The target was a YbjQ family protein from Micrococcales.

Target sequence: MSDQPAPQRGPDWRTAGWPIPVTTAFDFPDLEVRTTIGAVSGVYATSLGLARGVSASFSALARGEVVDMTALLAEARHHALQRVVGEAQRHGGNALLGVRFDSNEVGQGQIIEIHCYGTAVVVGARRP

Starting minibinder: QITVKEAFRLVRAAAEVPEARREMVSGLKEFRARRRAEGASLKVSELGLILYAVGILVLRDDLPDLSDDEVRAARRYLRNQ

The two are predicted to dock like this:
Amino acid sequence: MSDQPAPQRGPDWRTAGWPIPVTTAFDFPDLEVRTTIGAVSGVYATSLGLARGVSASFSALARGEVVDMTALLAEARHHALQRVVGEAQRHGGNALLGVRFDSNEVGQGQIIEIHCYGTAVVVGARRP
Amino acid sequence: QITVKEAFRLVRAAAEVPEARREMVSGLKEFRARRRAEGASLKVSELGLILYAVGILVLRDDLPDLSDDEVRAARRYLRNQ
Repeated sequence: MSDQPAPQRGPDWRTAGWPIPVTTAFDFPDLEVRTTIGAVSGVYATSLGLARGVSASFSALARGEVVDMTALLAEARHHALQRVVGEAQRHGGNALLGVRFDSNEVGQGQIIEIHCYGTAVVVGARRP
Repeated sequence: QITVKEAFRLVRAAAEVPEARREMVSGLKEFRARRRAEGASLKVSELGLILYAVGILVLRDDLPDLSDDEVRAARRYLRNQ
């Protein structure tokens, strides 16, 4: 158990499957911020795709299949973050700090937008 | 796990898309028919029952044969969640 070890520290755990390190924190323990590029953002709206996901849950209900709407929200956040990662890379960033998600209702509650934003930076190994 | 409040937001937003609304109404009608035909033998997950109850309350204008008892039952169920 070490037991259990604390969360592993290395590029793979920091990326969690993204092409660059992503964190909700404002620094990386083992990386140095060398350049701050700036704020980046992305939006995934409750769109035809999200609406179809919700309606498919009703079809699954009718068929006696497993219904899981939690995955739908997670997918929407994934897409919003995917856009932010792309924006960071387009501007020369190799990491994202301070990643946040917000949801907003638009059109008097008829549309939900999932916003993601963070700070694009260039990081490198900490210097001795 | 999704909350009742989150389920309401998602279902209300999806109901504004005509194709999705029609599919949701169709699924509700089919599920209601199965519940009437199968009764207690129809097994439904907790999340499935939340979705059903939310659907009844959001889409009741599209369900002309929906009884007051069904609406009250849906409200009672969600209140207990």

All structures here were computed, and every binding outcome is a prediction drawn from them, not a measurement.

## Variant 1

The binder mutations were Ala14 to Met and Glu23 to Ala. Ala14, in helix 1, had rested against target Ala51 and Val54, while Glu23, in helix 2, had hydrogen-bonded to target Ser55 and Ser59. The binder ended up with far worse predicted binding and could not be placed reliably. Methionine may have crowded a spot suited to alanine, though the loss of glutamate's hydrogen bonds could also have mattered.

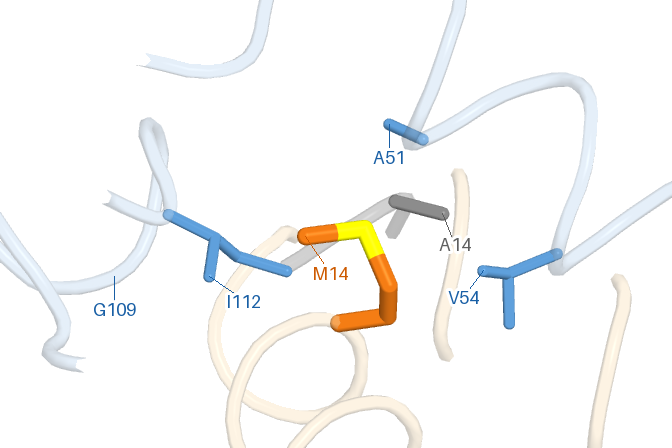
Ala14 to Met near Ala51 and Val54, with the old side chain gray, the new one orange and target residues blue. The close-ups each come from a single predicted structure, whose polar contacts are dashed; the discussion ignores those that don't recur across predictions.

## Variant 2

Binder Glu6 to Trp and Arg9 to Gln changed helix 1 residues that had, respectively, touched target Leu73 and formed a salt bridge with target Glu105. The variant was predicted to bind about as well as the working design, still the starting sequence, and was dropped. Trp6 additionally reached target Ser103 and Ile114, and Gln9 hydrogen-bonded to Ser103 and met Ile112. These gains perhaps offset losing the salt bridge and binder Ile2's contact with target Met69.

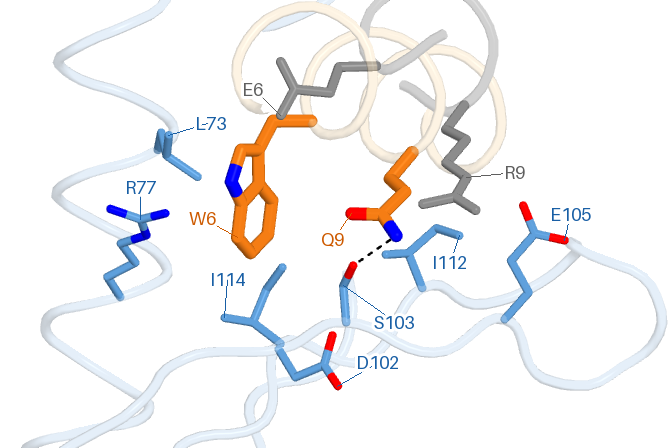
Glu6 to Trp and Arg9 to Gln near target Leu73, Ser103, Glu105 and Ile114.

## Variant 3

The binder received Val17 to Asn, Ala20 to His, Lys43 to Asp and Asp68 to Glu. Val17 and Ala20 had touched target Ala51, while the others had no lasting contact. The predicted verdict was reduced binding. His20 extended to target Arg52 and Ser55, but Asn17 left the interface, suggesting that losing nonpolar cover over Ala51 contributed.

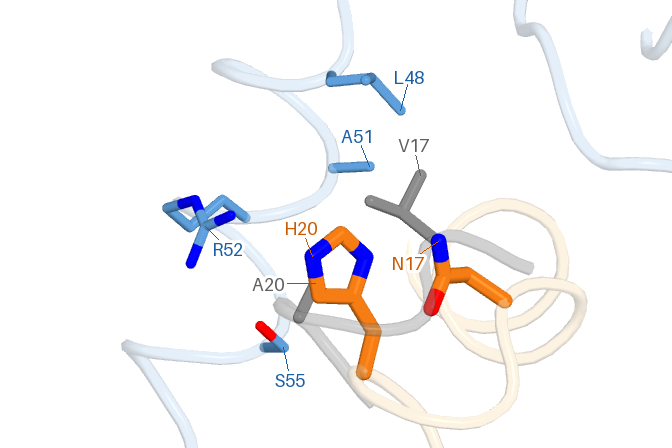
Ala20 to His and Val17 to Asn near target Ala51, Arg52 and Ser55.

## Variant 4

Binder Val11 to His and Leu51 to Val replaced residues that had both lain against target Phe58. Leu51, in helix 3, had also met target Ser57 and Met69. The modelled hold on the target was looser. Both replacements touched Phe58 and Met69, and Val51 traded Ser57 for Val67. A polar ring and a shorter side chain plausibly suited this hydrophobic patch less well.

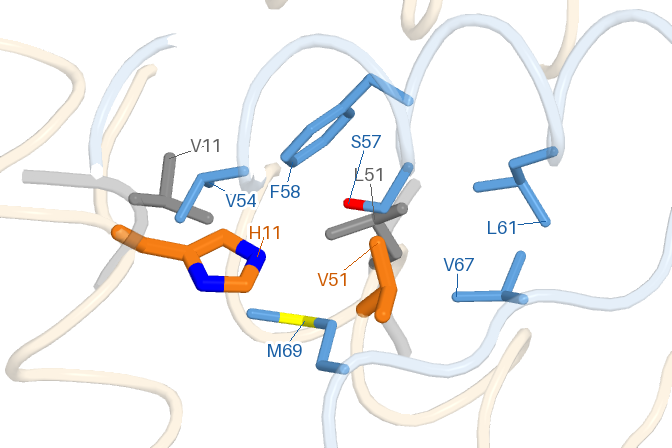
Leu51 to Val and Val11 to His around target Phe58 and Met69.

## Variant 5

Binder Lys5 to Glu reversed a helix 1 charge that had made no sustained target contact. It gave an equally good predicted binder and was not kept. Glu5 also stayed clear of the target, which probably explained the tolerance.

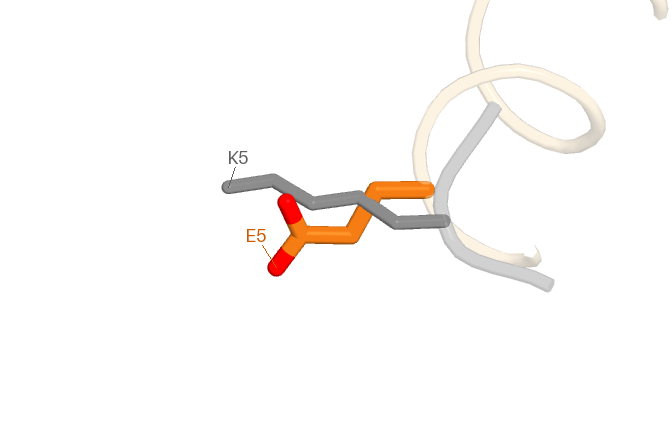
Lys5 to Glu, with no target residue close enough to draw.

## Variant 6

Binder Leu10 to Ala was paired with Leu51 to Met. Leu10 had leaned on target Leu50 and Met69, and Leu51 on Ser57, Phe58 and Met69. Predicted binding ended up worse. Ala10 only grazed the target, and Met51 lost Ser57, so thinner packing at either site could have been responsible.

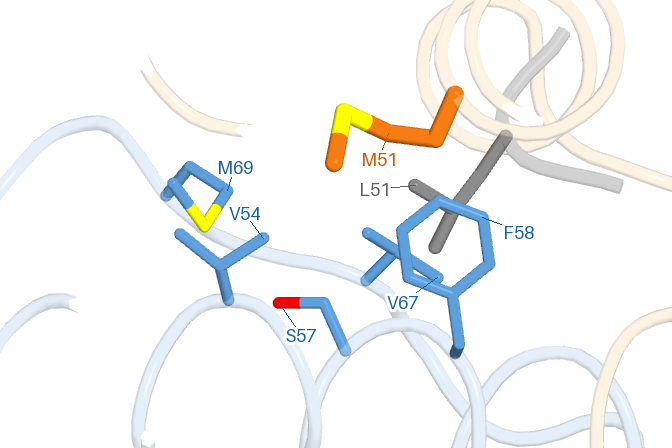
Leu51 to Met near target Ser57, Phe58 and Met69.

## Variant 7

The binder mutations were Ile2 to Leu, Leu28 to Ile, Glu30 to Gln and Leu47 to Val. On the target, Ile2 had touched Met69 and made a backbone hydrogen bond to Thr70, Leu28 had met Phe58, Glu30 Ala62, and Leu47 Val67 and Asp68. The variant was computed to be neither stronger nor weaker than the working design, which stayed. The Thr70 and Asp68 contacts disappeared, but these conservative replacements kept their other partners, apparently enough to compensate alongside small shifts elsewhere.

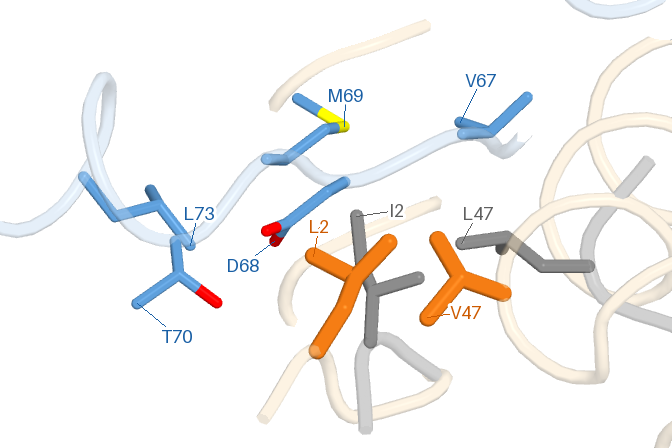
Leu47 to Val and Ile2 to Leu near target Val67, Asp68, Met69 and Thr70.

## Variant 8

This variant combined binder Ile2 to Val, Glu19 to Arg, Glu30 to Leu and Leu51 to Lys. Ile2 had contacted target Met69 and Thr70, Glu19 had formed a salt bridge with Arg52, Glu30 had touched Ala62, and Leu51 had sat against the Phe58 patch. The verdict was reduced predicted binding, with no dependable pose. Lysine in a hydrophobic patch and arginine facing another arginine were both plausible causes.

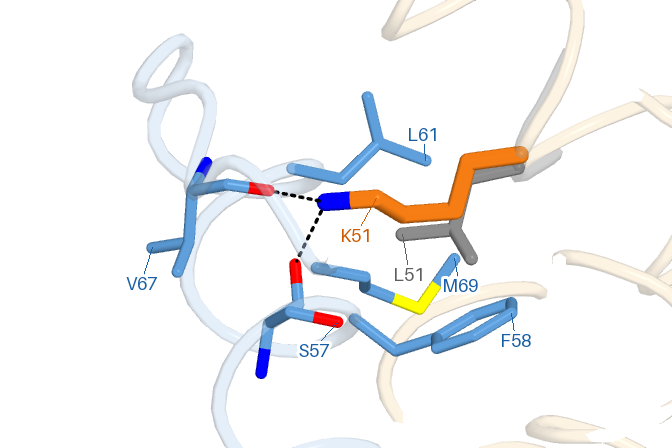
Leu51 to Lys near target Phe58, Leu61, Val67 and Met69.

## Variant 9

The binder took Gln1 to Asn, Ile2 to Met, Phe31 to Trp and Tyr52 to Trp. Gln1 had brushed target Thr70, Ile2 had met Met69 and Thr70, Phe31 had covered Leu61 and Ala62, and Tyr52 had grazed Leu61. The predicted hold remained as it was, and nothing was carried forward. Met2 lost the Thr70 hydrogen bond, but the tryptophans kept their predecessors' partners, suggesting room for larger rings there.

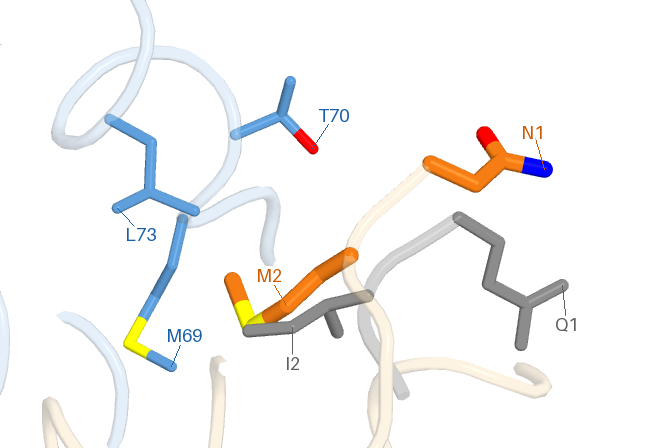
Ile2 to Met and Gln1 to Asn near target Met69, Thr70 and Leu73.

## Variant 10

Binder Val11 to Gly and Met24 to Leu altered residues that had touched target Phe58, with Met24 also meeting Ser55. They left a far weaker predicted binder whose placement was uncertain. Glycine could have opened a cavity and destabilized helix 1, while branched leucine may have fitted less well than flexible methionine.

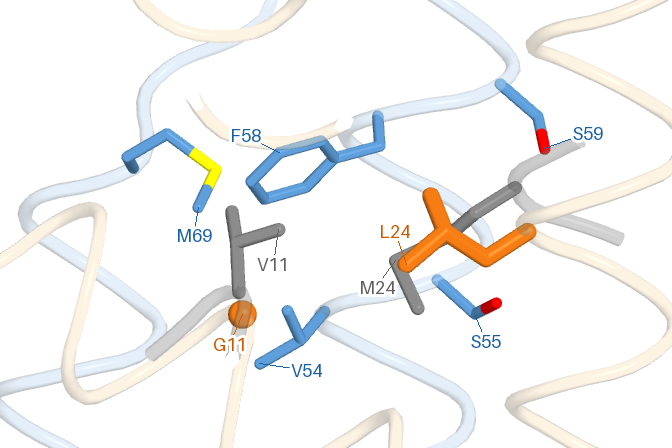
Met24 to Leu and Val11 to Gly around target Ser55 and Phe58.

## Variant 11

Binder Ala14 to Arg and Glu23 to Val changed the alanine against target Ala51 and Val54 and the glutamate bonded to Ser55 and Ser59. The binder was predicted to bind worse, and no trustworthy pose emerged. As in variant 1, crowding at position 14 was plausible but could not be separated from the loss of Glu23.

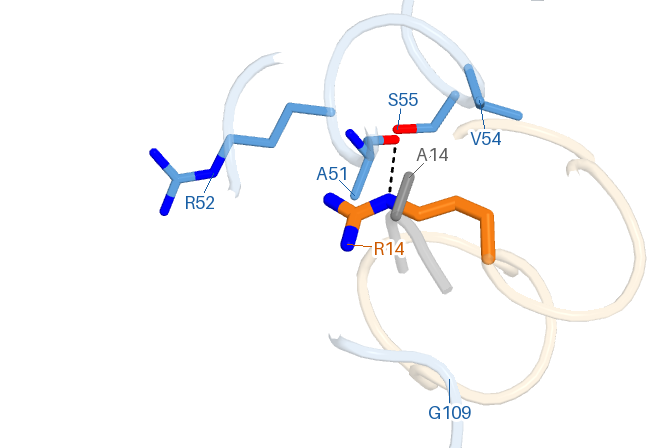
Ala14 to Arg near target Ala51, Arg52 and Val54.

## Variant 12

Binder Arg9 to Ser shortened the residue that had formed the salt bridge with target Glu105. The variant was the stronger predicted binder and became the working design. Ser9 nestled against target Glu113 and Ile114 and hydrogen-bonded to the Ile114 backbone. Binder Phe8 gained target Ile112 and binder Leu10 gained Ile114, while binder Glu16 left target Gln110. The small side chain probably let helix 1 settle against this loop, outweighing the salt bridge.

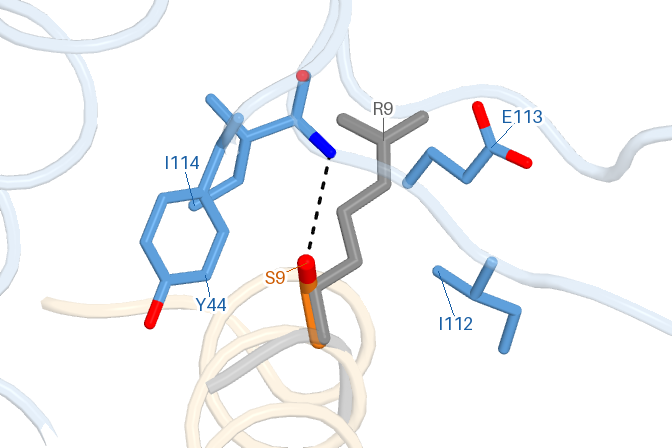
Arg9 to Ser near target Tyr44, Glu113 and Ile114, with the old binder laid onto the new pose.

## Variant 13

Binder Leu10 to Met came with Glu19 to Arg. Leu10 had by then been touching target Tyr44, Met69 and Ile114, and Glu19 had paired with Arg52. The verdict was greatly reduced predicted binding. Met10 kept Met69 but otherwise shifted to target Val54, Leu72 and Leu73, and Arg19 found no stable partner. Either the lost loop contacts or the charge reversal could have accounted for the drop.

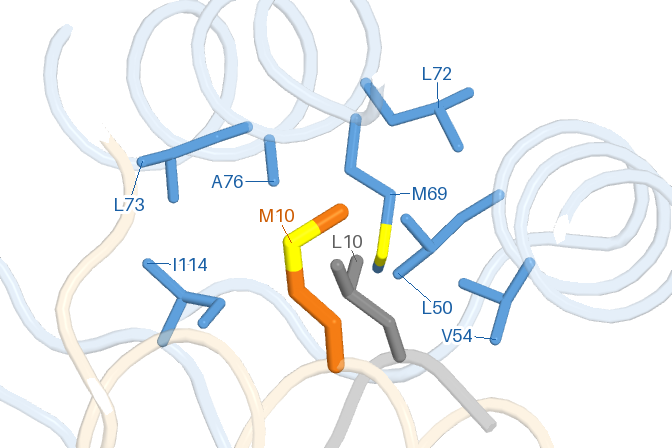
Leu10 to Met near target Val54, Met69, Leu72, Leu73 and Ile114.

## Variant 14

The binder mutations were Ala13 to Asn and Leu47 to Met. Ala13 had rested on target Tyr44 and Thr46, and Leu47 on Val67 and Asp68. The modelled hold was tighter, and both mutations joined the working design. Asn13 kept its partners and hydrogen-bonded to Tyr44, as did the backbone of binder Ser9. Met47 exchanged Asp68 for Met69, a better match for a nonpolar side chain. Either mutation may have helped.

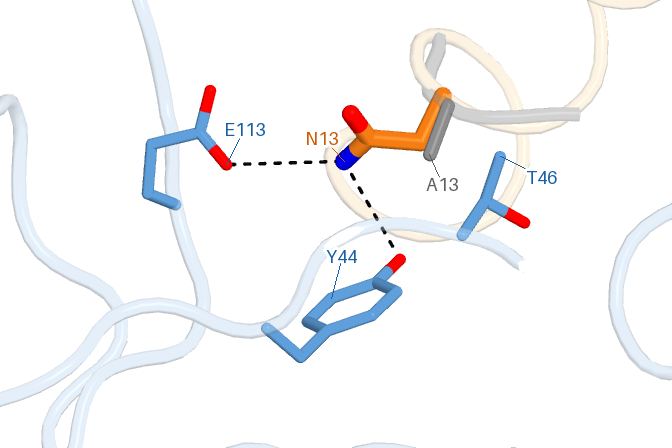
Ala13 to Asn near target Tyr44, Thr46 and Glu113.

## Variant 15

The binder received Lys5 to Glu, Ala20 to Pro, Arg34 to Lys and Lys43 to Pro. Lys5 had come to touch target Ser103 and Ile112, Ala20 had met Ala51, Arg34 had hydrogen-bonded to the Ala62 backbone, and Lys43 had stayed off the interface. They left a stronger predicted binder, and all were kept. Pro20 spread across target Leu48, Ala51 and Arg52, Glu5 retained Ile112, and Lys34 preserved the hydrogen bond. Binder Arg12 gained one to the target's Ile112 backbone. The prolines may have stiffened the binder, but no mutation's share was isolated.

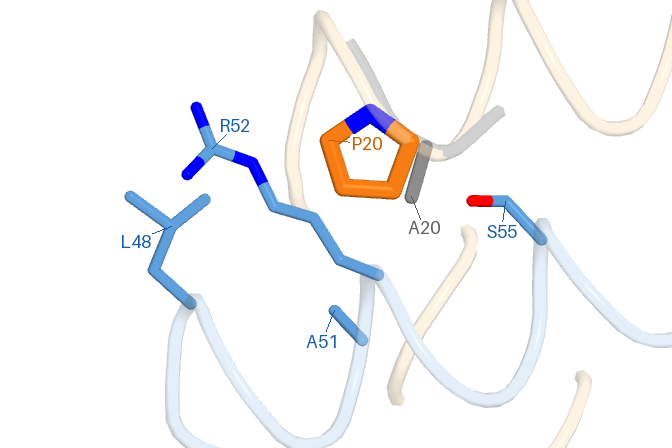
Ala20 to Pro near target Leu48, Ala51 and Arg52.

## Variant 16

Binder Asn13 to Val removed the side chain that had bonded to target Tyr44 and touched Thr46, while Met47 to Val shortened the one against Val67 and Met69. Predicted binding ended up far worse. Val13 held only Thr46, Val47 only Val67, and binder Ser9 and Leu10 lost contacts around target Tyr44, Glu113 and Ile114. Since Val47 had been tolerated in variant 7, position 13 was the likelier cause, although that earlier background differed.

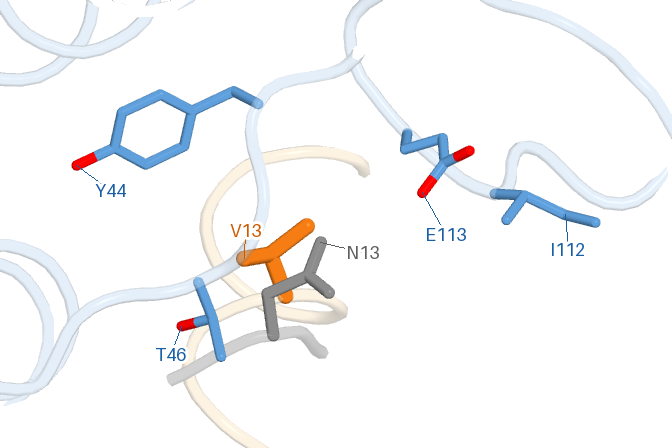
Asn13 to Val near target Tyr44, Thr46 and Glu113.

## The final design and the target's preferences

Variant 15 was the best overall, with a confidently modelled interface and far better predicted binding than the start. It carried Glu5, Ser9, Asn13, Pro20, Lys34, Pro43 and Met47.

Final sequence: QITVEEAFSLVRNAAEVPEPRREMVSGLKEFRAKRRAEGASLPVSEMGLILYAVGILVLRDDLPDLSDDEVRAARRYLRNQ

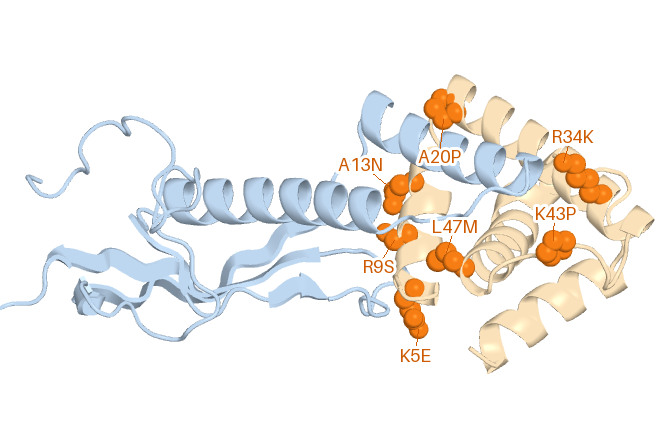
The final complex, with the target pale blue, the binder pale orange and side chains differing from the start as orange spheres.

The predictions favored a hydrophobic center, with binder Val11, Met24, Leu28 and Leu51 around target Phe58, and Leu10 and Met47 against target Met69. Along the target's Tyr44 and Ile112–Ile114 stretches, they favored a small hydrogen-bonding residue at binder position 9, the only gain traced to a single mutation, and asparagine at 13. Beside target Ala51, they favored compact nonpolar residues, namely binder Ala14, Val17 and Pro20, with acidic Glu19 facing target Arg52.

Binder positions 2, 30, 31 and 52 tolerated similar side chains. The changes to avoid, all inferred from combined mutations, were bulk at 14, positive charge at 19, valine at 13, and shrinking or adding polarity to the hydrophobic center at 10, 11 and 51.